Interviewer: What surface of the target does the binder cover?

Designer: A patch of helices and neighbouring loops on a STAS domain-containing protein from Georgenia, where hydrophobic side chains lie among polar and charged ones. Structures and outcomes alike are computed rather than measured, with each change judged by how a model rates the interface.

Interviewer: The target sequence is: MARAQEAGWVSVLASETATRLVLTGELDEAVIHDLRAAVDAAARRALPTEIDARNVTFMDSSSVAALTRLAARLSTRPRLIEPPELLRFLLDVTKLDEAMDVVEQDPGFVGEPLHRKPDVTPA

The starting binder, with two helices facing it, is: MSREARRREFREILEELMELREEREELLGGEEEEELPPEKRERVREIAARIRELKRELYREIEREQ

Predicted structure:
């Protein structure tokens, strides 16, 4: 059986101009490895990064720290898309709101799922 | 020593913060603290102090993950 939507889930979408992390459910130790891999992938792409957090129901300290590290590695502030009130509260208490911009309405994203890949230099 | 104080999960702290914030909003009902009966006013102040304490605990936990 697939995990319930309350269970944490992380995916990465990529376009030519941006990266979007899609976070869902409870982000804790069960998904921290996936979250860190997604953070690393986004940071390596070094493009404007958006975080779709509308379906996040919880984050633990390690997940907050991972997003903090992402924000520190990017050259522009990540955009947090439609965070629920819980996450807005979490941003305030953890000071993540100092490193991100909240976007109240999703402007949309057209991109493809990103899979982990070795460093391949086509140029 | 600080590990015993940390047995409380990050999740439990956040859940308490959310409950306290909800209670505070219910007590205020859109009014100013000064407009409340003394009993409610006292509770609102207790909630504020507890929220400040819990925020400090959360921040310390995040810093430990750094």
């Amino acid at each position: 059986m697939a995990r319930a939507q309350e269970a944490g889930w992380v995916s990465v979408l990529a376009s030519e101009t941006a990266t979007r992390l899609v976070l869902t459910g409870e982000l804790d130790e069960a998904v921290i490895h996936d979250l860190r891999a997604a953070v690393d992938a986004a940071a390596r792409r070094a493009l404007p990064t958006e975080i779709d957090a509308r379906n996040v129901t919880f984050m633990d300290s390690s997940s907050v720290a991972a997003l903090t590290r992402l924000a520190a590695r990017l050259s522009t502030r990540p955009r947090l898309i439609e965070p629920p009130e819980l996450l807005r509260f979490l941003l305030d208490v953890t000071k993540l709101d100092e490193a991100m911009d909240v976007v109240e309405q999703d402007p949309g994203f057209v991109g493809e799922p990103l899979h982990r890949k070795p460093d391949v230099t086509p140029a | 020593m600080s590990r015993e104080a940390r047995r409380r999960e990050f999740r439990e702290i956040l859940e308490e913060l959310m409950e306290l914030r909800e209670e505070r909003e219910e007590l205020l009902g859109g009014e100013e603290e000064e407009e409340l009966p003394p009993e409610k006013r006292e509770r609102v102040r207790e909630i504020a102090a507890r929220i400040r304490e819990l925020k400090r605990e959360l921040y310390r936990e995040i810093e430990r993950e750094q």

What does L17→I do in the binder's first helix?

Designer: Predicted binding stays about the same. Leucine and isoleucine both rest against the target's F89, so either shape seems to serve. We keep the starting design.

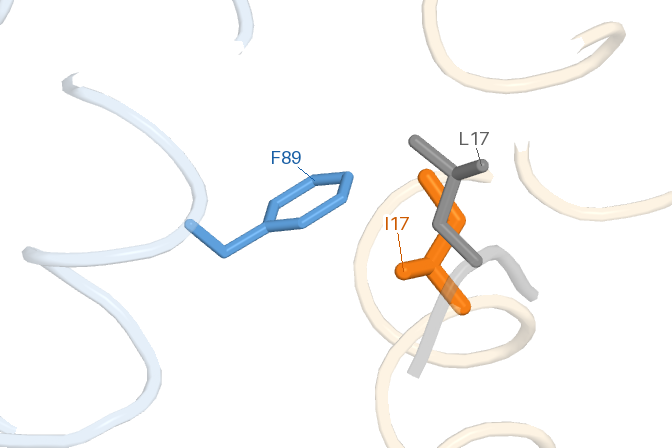
L17→I beside the target's F89, with the old side chain gray, the new one orange and target residues blue. These views use one predicted model apiece and draw its polar contacts as dashes; the text counts only contacts that most of the models share.

Interviewer: And E61→M, in the second helix?

Designer: Computed binding goes up, making this the best design so far. Either side chain only grazes the target's S61, but elsewhere binder L17 gains contact with target V93, and binder I62 with target A65. The benefit may be indirect, through a shift in packing.

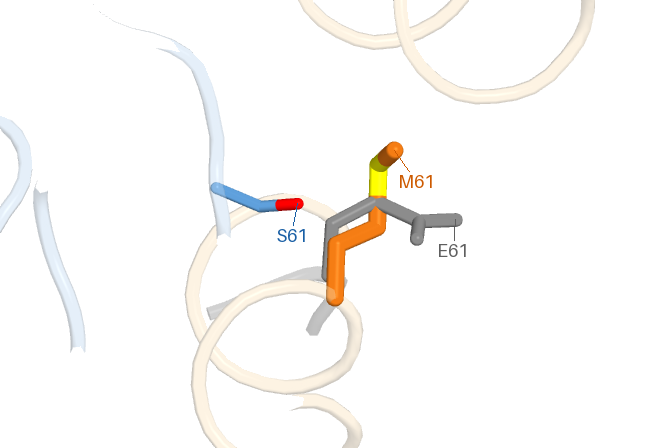
E61→M near the target's S61.

Interviewer: With M61 in place, what about R21→W?

Designer: Predicted binding is weaker, so arginine stays. It lies against the target's F89 and forms a salt bridge with its D92, while tryptophan finds no stable contact. A flexible, positively charged chain probably suits this acidic edge better than a rigid ring.

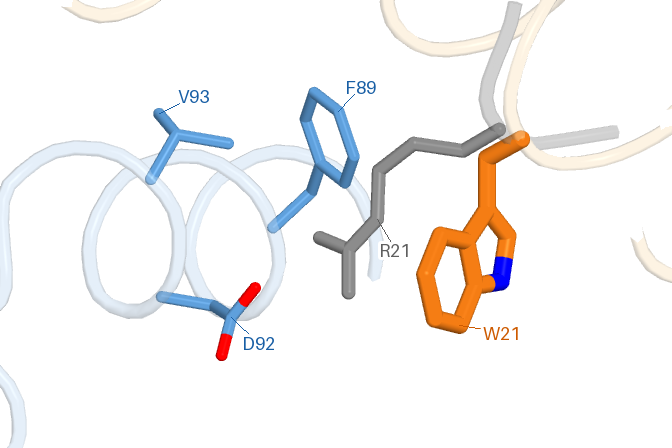
R21→W with the target's F89, D92 and V93.

Interviewer: How does K55→N fare in the second helix?

Designer: Computed binding goes down, and the change is dropped. Lysine leans on the target's V93, which the shorter asparagine hardly reaches. Binder E65 gains contact with target A65, but these differences don't establish a cause.

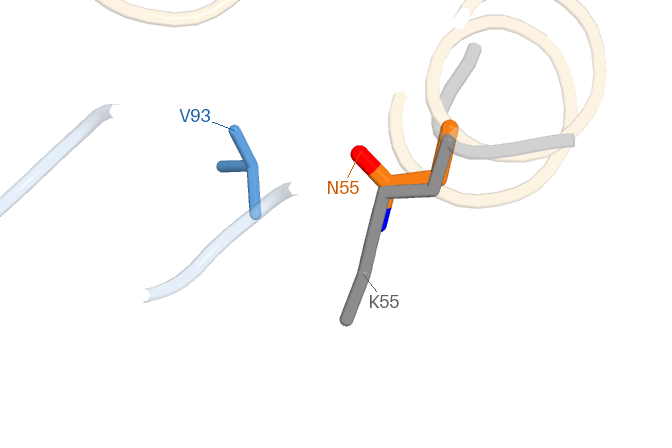
K55→N beside the target's V93.

Interviewer: Back in the first helix, F10→S?

Designer: Predicted binding is far weaker, and we keep phenylalanine. Its ring sits against the target's D60, S61 and L90; with serine, the model cannot place the binder reliably. A small polar side chain presumably leaves that space unfilled.

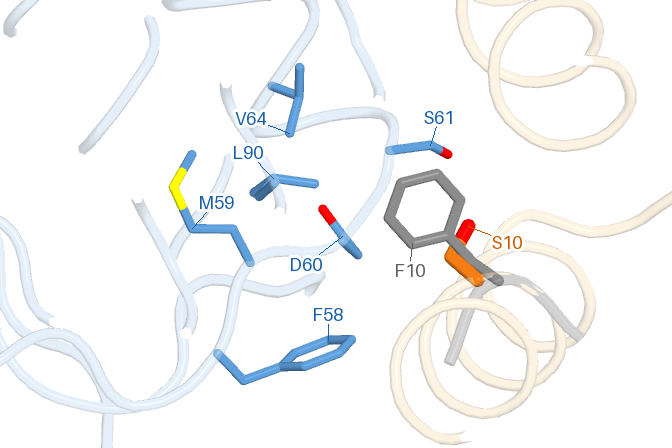
F10→S with the target's F58, M59, D60, S61, V64 and L90.

Interviewer: What happens with Y59→F, in the second helix?

Designer: Computed binding hardly moves, so tyrosine remains. Removing its hydroxyl loses a hydrogen bond to the backbone of target V93, while the ring still meets the target's T94 and K95. That bond appears dispensable.

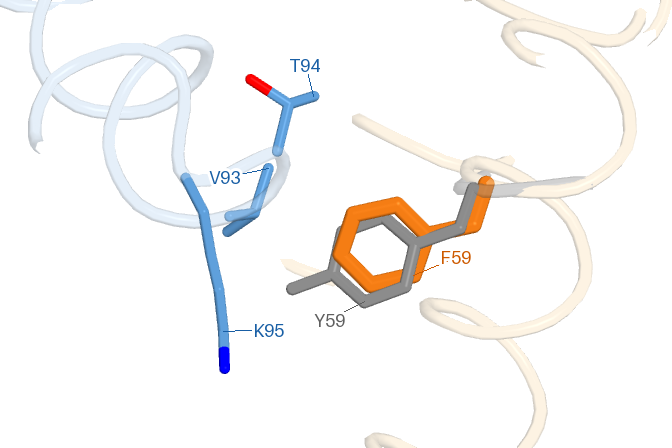
Y59→F with the target's V93, T94 and K95.

Interviewer: And Q66→M, at the binder's tail?

Designer: Predicted binding is stronger, and this becomes the best design so far. Glutamine touches only the target's A65. Methionine also reaches its T68 and R69, with a backbone hydrogen bond to R69. The flexible nonpolar chain probably covers this helix better, although binder E65 loses its hydrogen bond to target S61.

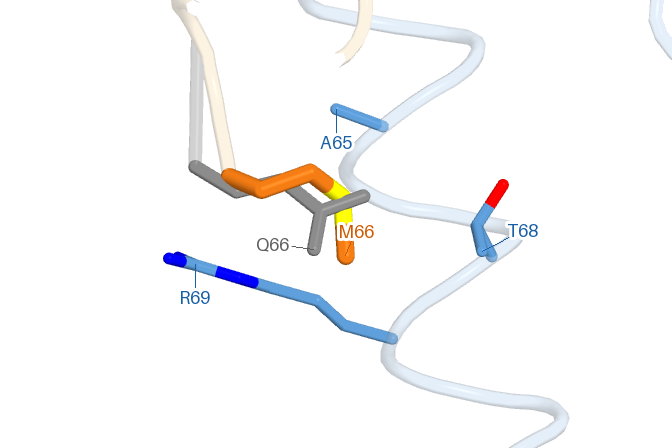
Q66→M with the target's A65, T68 and R69.

Interviewer: What does K55→G do on that design?

Designer: Computed binding goes up, so glycine is carried forward. It gives up lysine's packing on target V93 and only skims V93 and T94. Elsewhere, binder L14 gains the target's F58 and L86, and binder R21 pairs with target E85, while binder R7 loses its salt bridge to target D28 and binder L17 leaves V93. The binder may be settling differently, but the contacts don't explain why glycine helps when asparagine hurts.

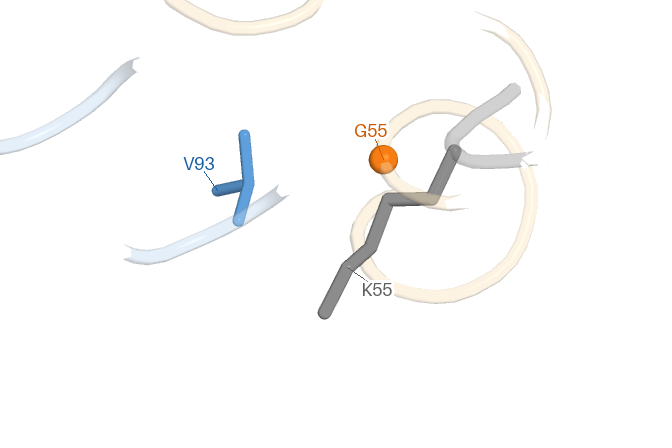
K55→G beside the target's V93.

Interviewer: What about E65→A, at the end of the second helix?

Designer: Predicted binding is essentially unchanged, and glutamate stays for now. It touches the target's S61 and S62 and hydrogen-bonds to S62, whereas alanine keeps only the S61 contact. This hydrogen bond also seems to add little.

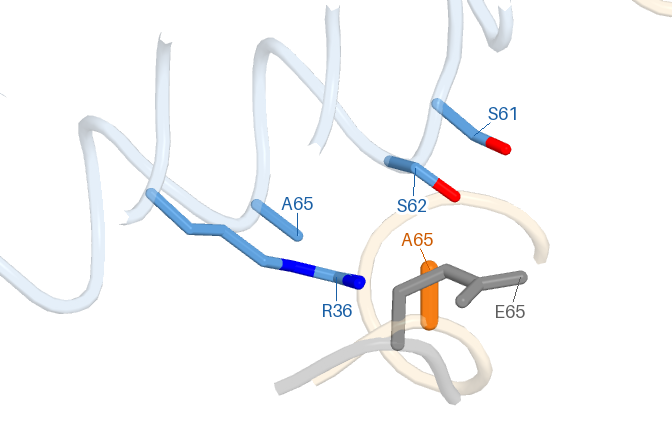
E65→A with the target's R36, S61, S62 and A65.

Interviewer: How about L14→I/L17→Y/M18→W, all in the first helix?

Designer: Computed binding drops sharply, and none is kept. I14 retains the target's F58 and L86 but loses L90. Y17 still meets target F89, while W18 keeps target L86 and trades F89 for E85. The second helix gains some contacts and loses another, and binder F10 and R21 lose hold of L90 and F89 respectively. The added bulk may disturb a close fit, but no single change can be blamed.

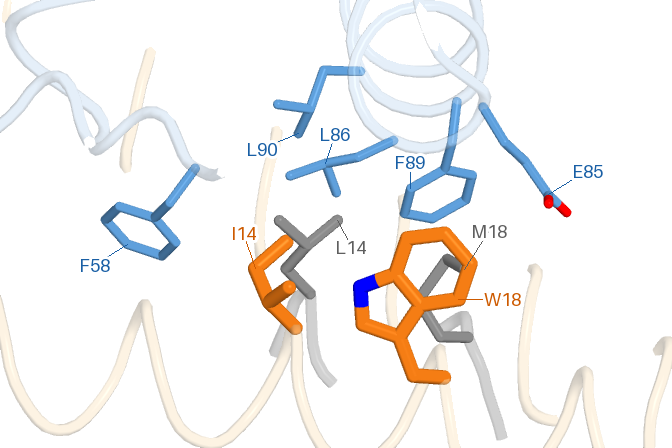
L14→I and M18→W with the target's F58, E85, L86, F89 and L90.

Interviewer: And F10→H/I62→T/E65→H, across both helices?

Designer: Predicted binding is much weaker, so all are discarded. No dependable bound structure emerges. Besides replacing F10 and E65, this design removes an isoleucine that nestles against the target's S61, V64, A65 and L96. Making positions 10 and 62 more polar plausibly costs hydrophobic packing, though the effects can't be separated.

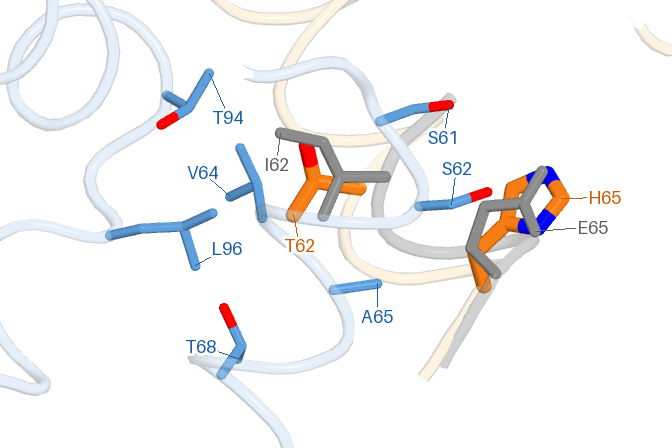
I62→T and E65→H, laid onto the earlier design's pose, with the target's S61, S62, V64, A65, T68, T94 and L96.

Interviewer: What comes of I51→M in the second helix?

Designer: Computed binding holds about level, and isoleucine stays. It only brushes the target's F89 and V93, while methionine settles against F89. Binder L14, L17 and L58 gain contacts too, so more contact need not mean a better prediction.

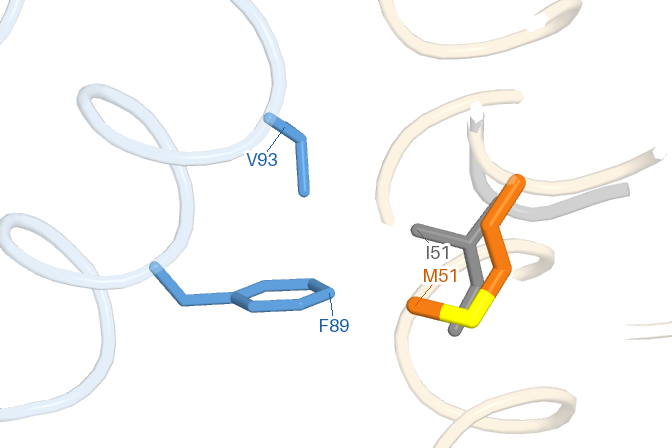
I51→M with the target's F89 and V93.

Interviewer: And R56→L, further along that helix?

Designer: There is no real difference in predicted binding, so arginine remains. Both side chains scarcely reach the target's V93, which probably explains why the charge matters so little.

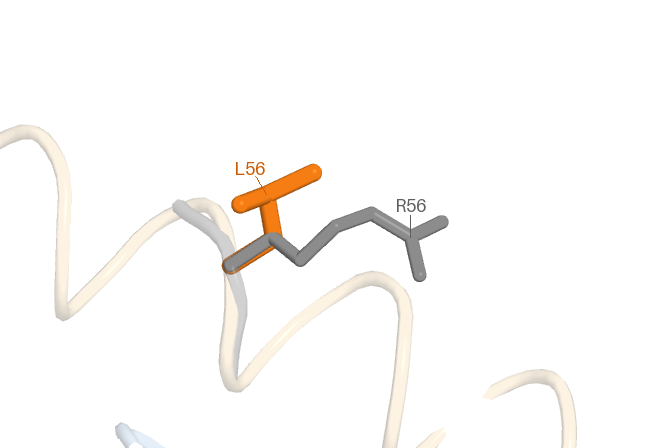
R56→L, with no target residue close enough to be drawn.

Interviewer: What about R21→K/Y59→L/E65→A together?

Designer: Predicted binding is stronger, giving a new best design so far. K21 keeps arginine's salt bridge to target E85 and contact with F89, and now also lies along E85, as does binder M18. L59 meets the target's T94 and L96, just as tyrosine does. Binder A65 gives up target S62, keeps S61 and gains a backbone hydrogen bond to target R69. E65→A alone makes little difference, so the gain may come from the other changes or from the combination.

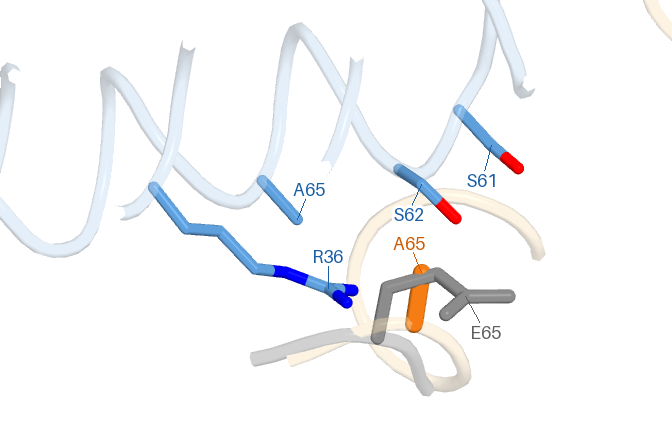
E65→A with the target's R36, S61, S62 and A65.

Interviewer: On that design, what does F10→V do?

Designer: Computed binding goes down steeply, and phenylalanine stays. Valine touches the target's F58 but loses D60, S61 and L90, even as binder L58 picks up target L90 and T94. Taken with the serine result, this suggests that the site needs a large side chain as well as a hydrophobic one.

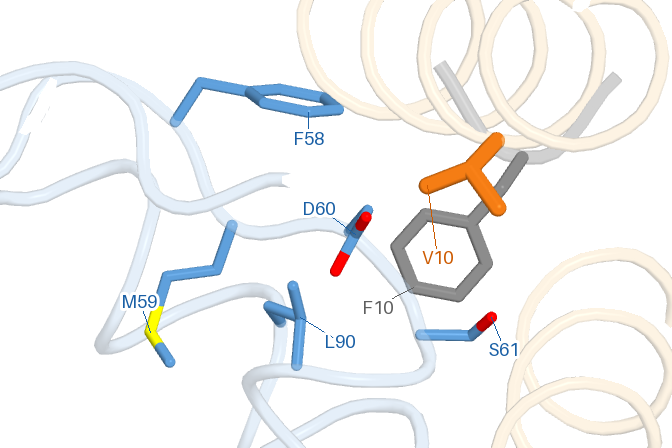
F10→V with the target's F58, M59, D60, S61 and L90.

Interviewer: And K21→Q?

Designer: Predicted binding is weaker, so lysine is retained. Glutamine still touches the target's F89 but has no charge for the salt bridge with E85, and binder M18 loses E85 too. As with tryptophan, the missing positive charge is a likely cause.

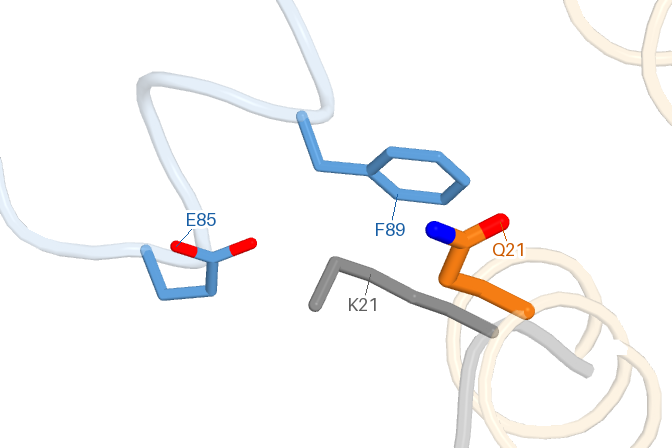
K21→Q with the target's E85 and F89.

Interviewer: Which design comes out best overall?

Designer: The one carrying R21→K/K55→G/Y59→L/E61→M/E65→A/Q66→M. Its predicted binding is far stronger than the starting design's, and the model is confident of its interface.

Its sequence is: MSREARRREFREILEELMELKEEREELLGGEEEEELPPEKRERVREIAARIRELGRELLRMIERAM

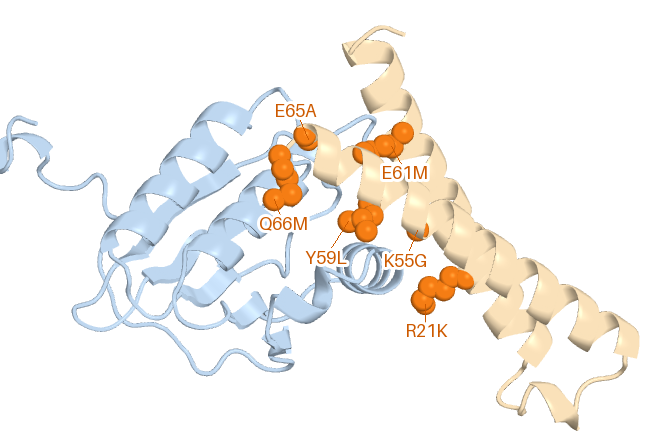
The whole final complex, with the target pale blue, the binder pale orange and side chains that differ from the start as orange spheres.

Interviewer: So what does this target want from a binder?

Designer: The predictions favor a large hydrophobic ring at binder position 10, against the target's D60, S61 and L90. Alongside it, binder L14, L17 and M18 cover the target's F58, L86, F89 and L90, with isoleucine tolerated at 17. Position 21 favors a positive charge near the target's E85. Binder R7 and R11 also pair with target E29 and E26, though neither is varied here.

On the second helix and tail, the favored design puts nonpolar side chains at 59, 62 and 66, over the target's V64, A65, T68, T94 and L96. Methionine at 61 and glycine at 55 help the prediction, perhaps indirectly, while 51, 56 and 65 tolerate the single changes tried.

The predictions argue against small residues at 10, uncharged ones at 21 and asparagine at 55. They also disfavor the combined change that adds bulky rings at 17 and 18, and the one that makes 10 and 62 more polar.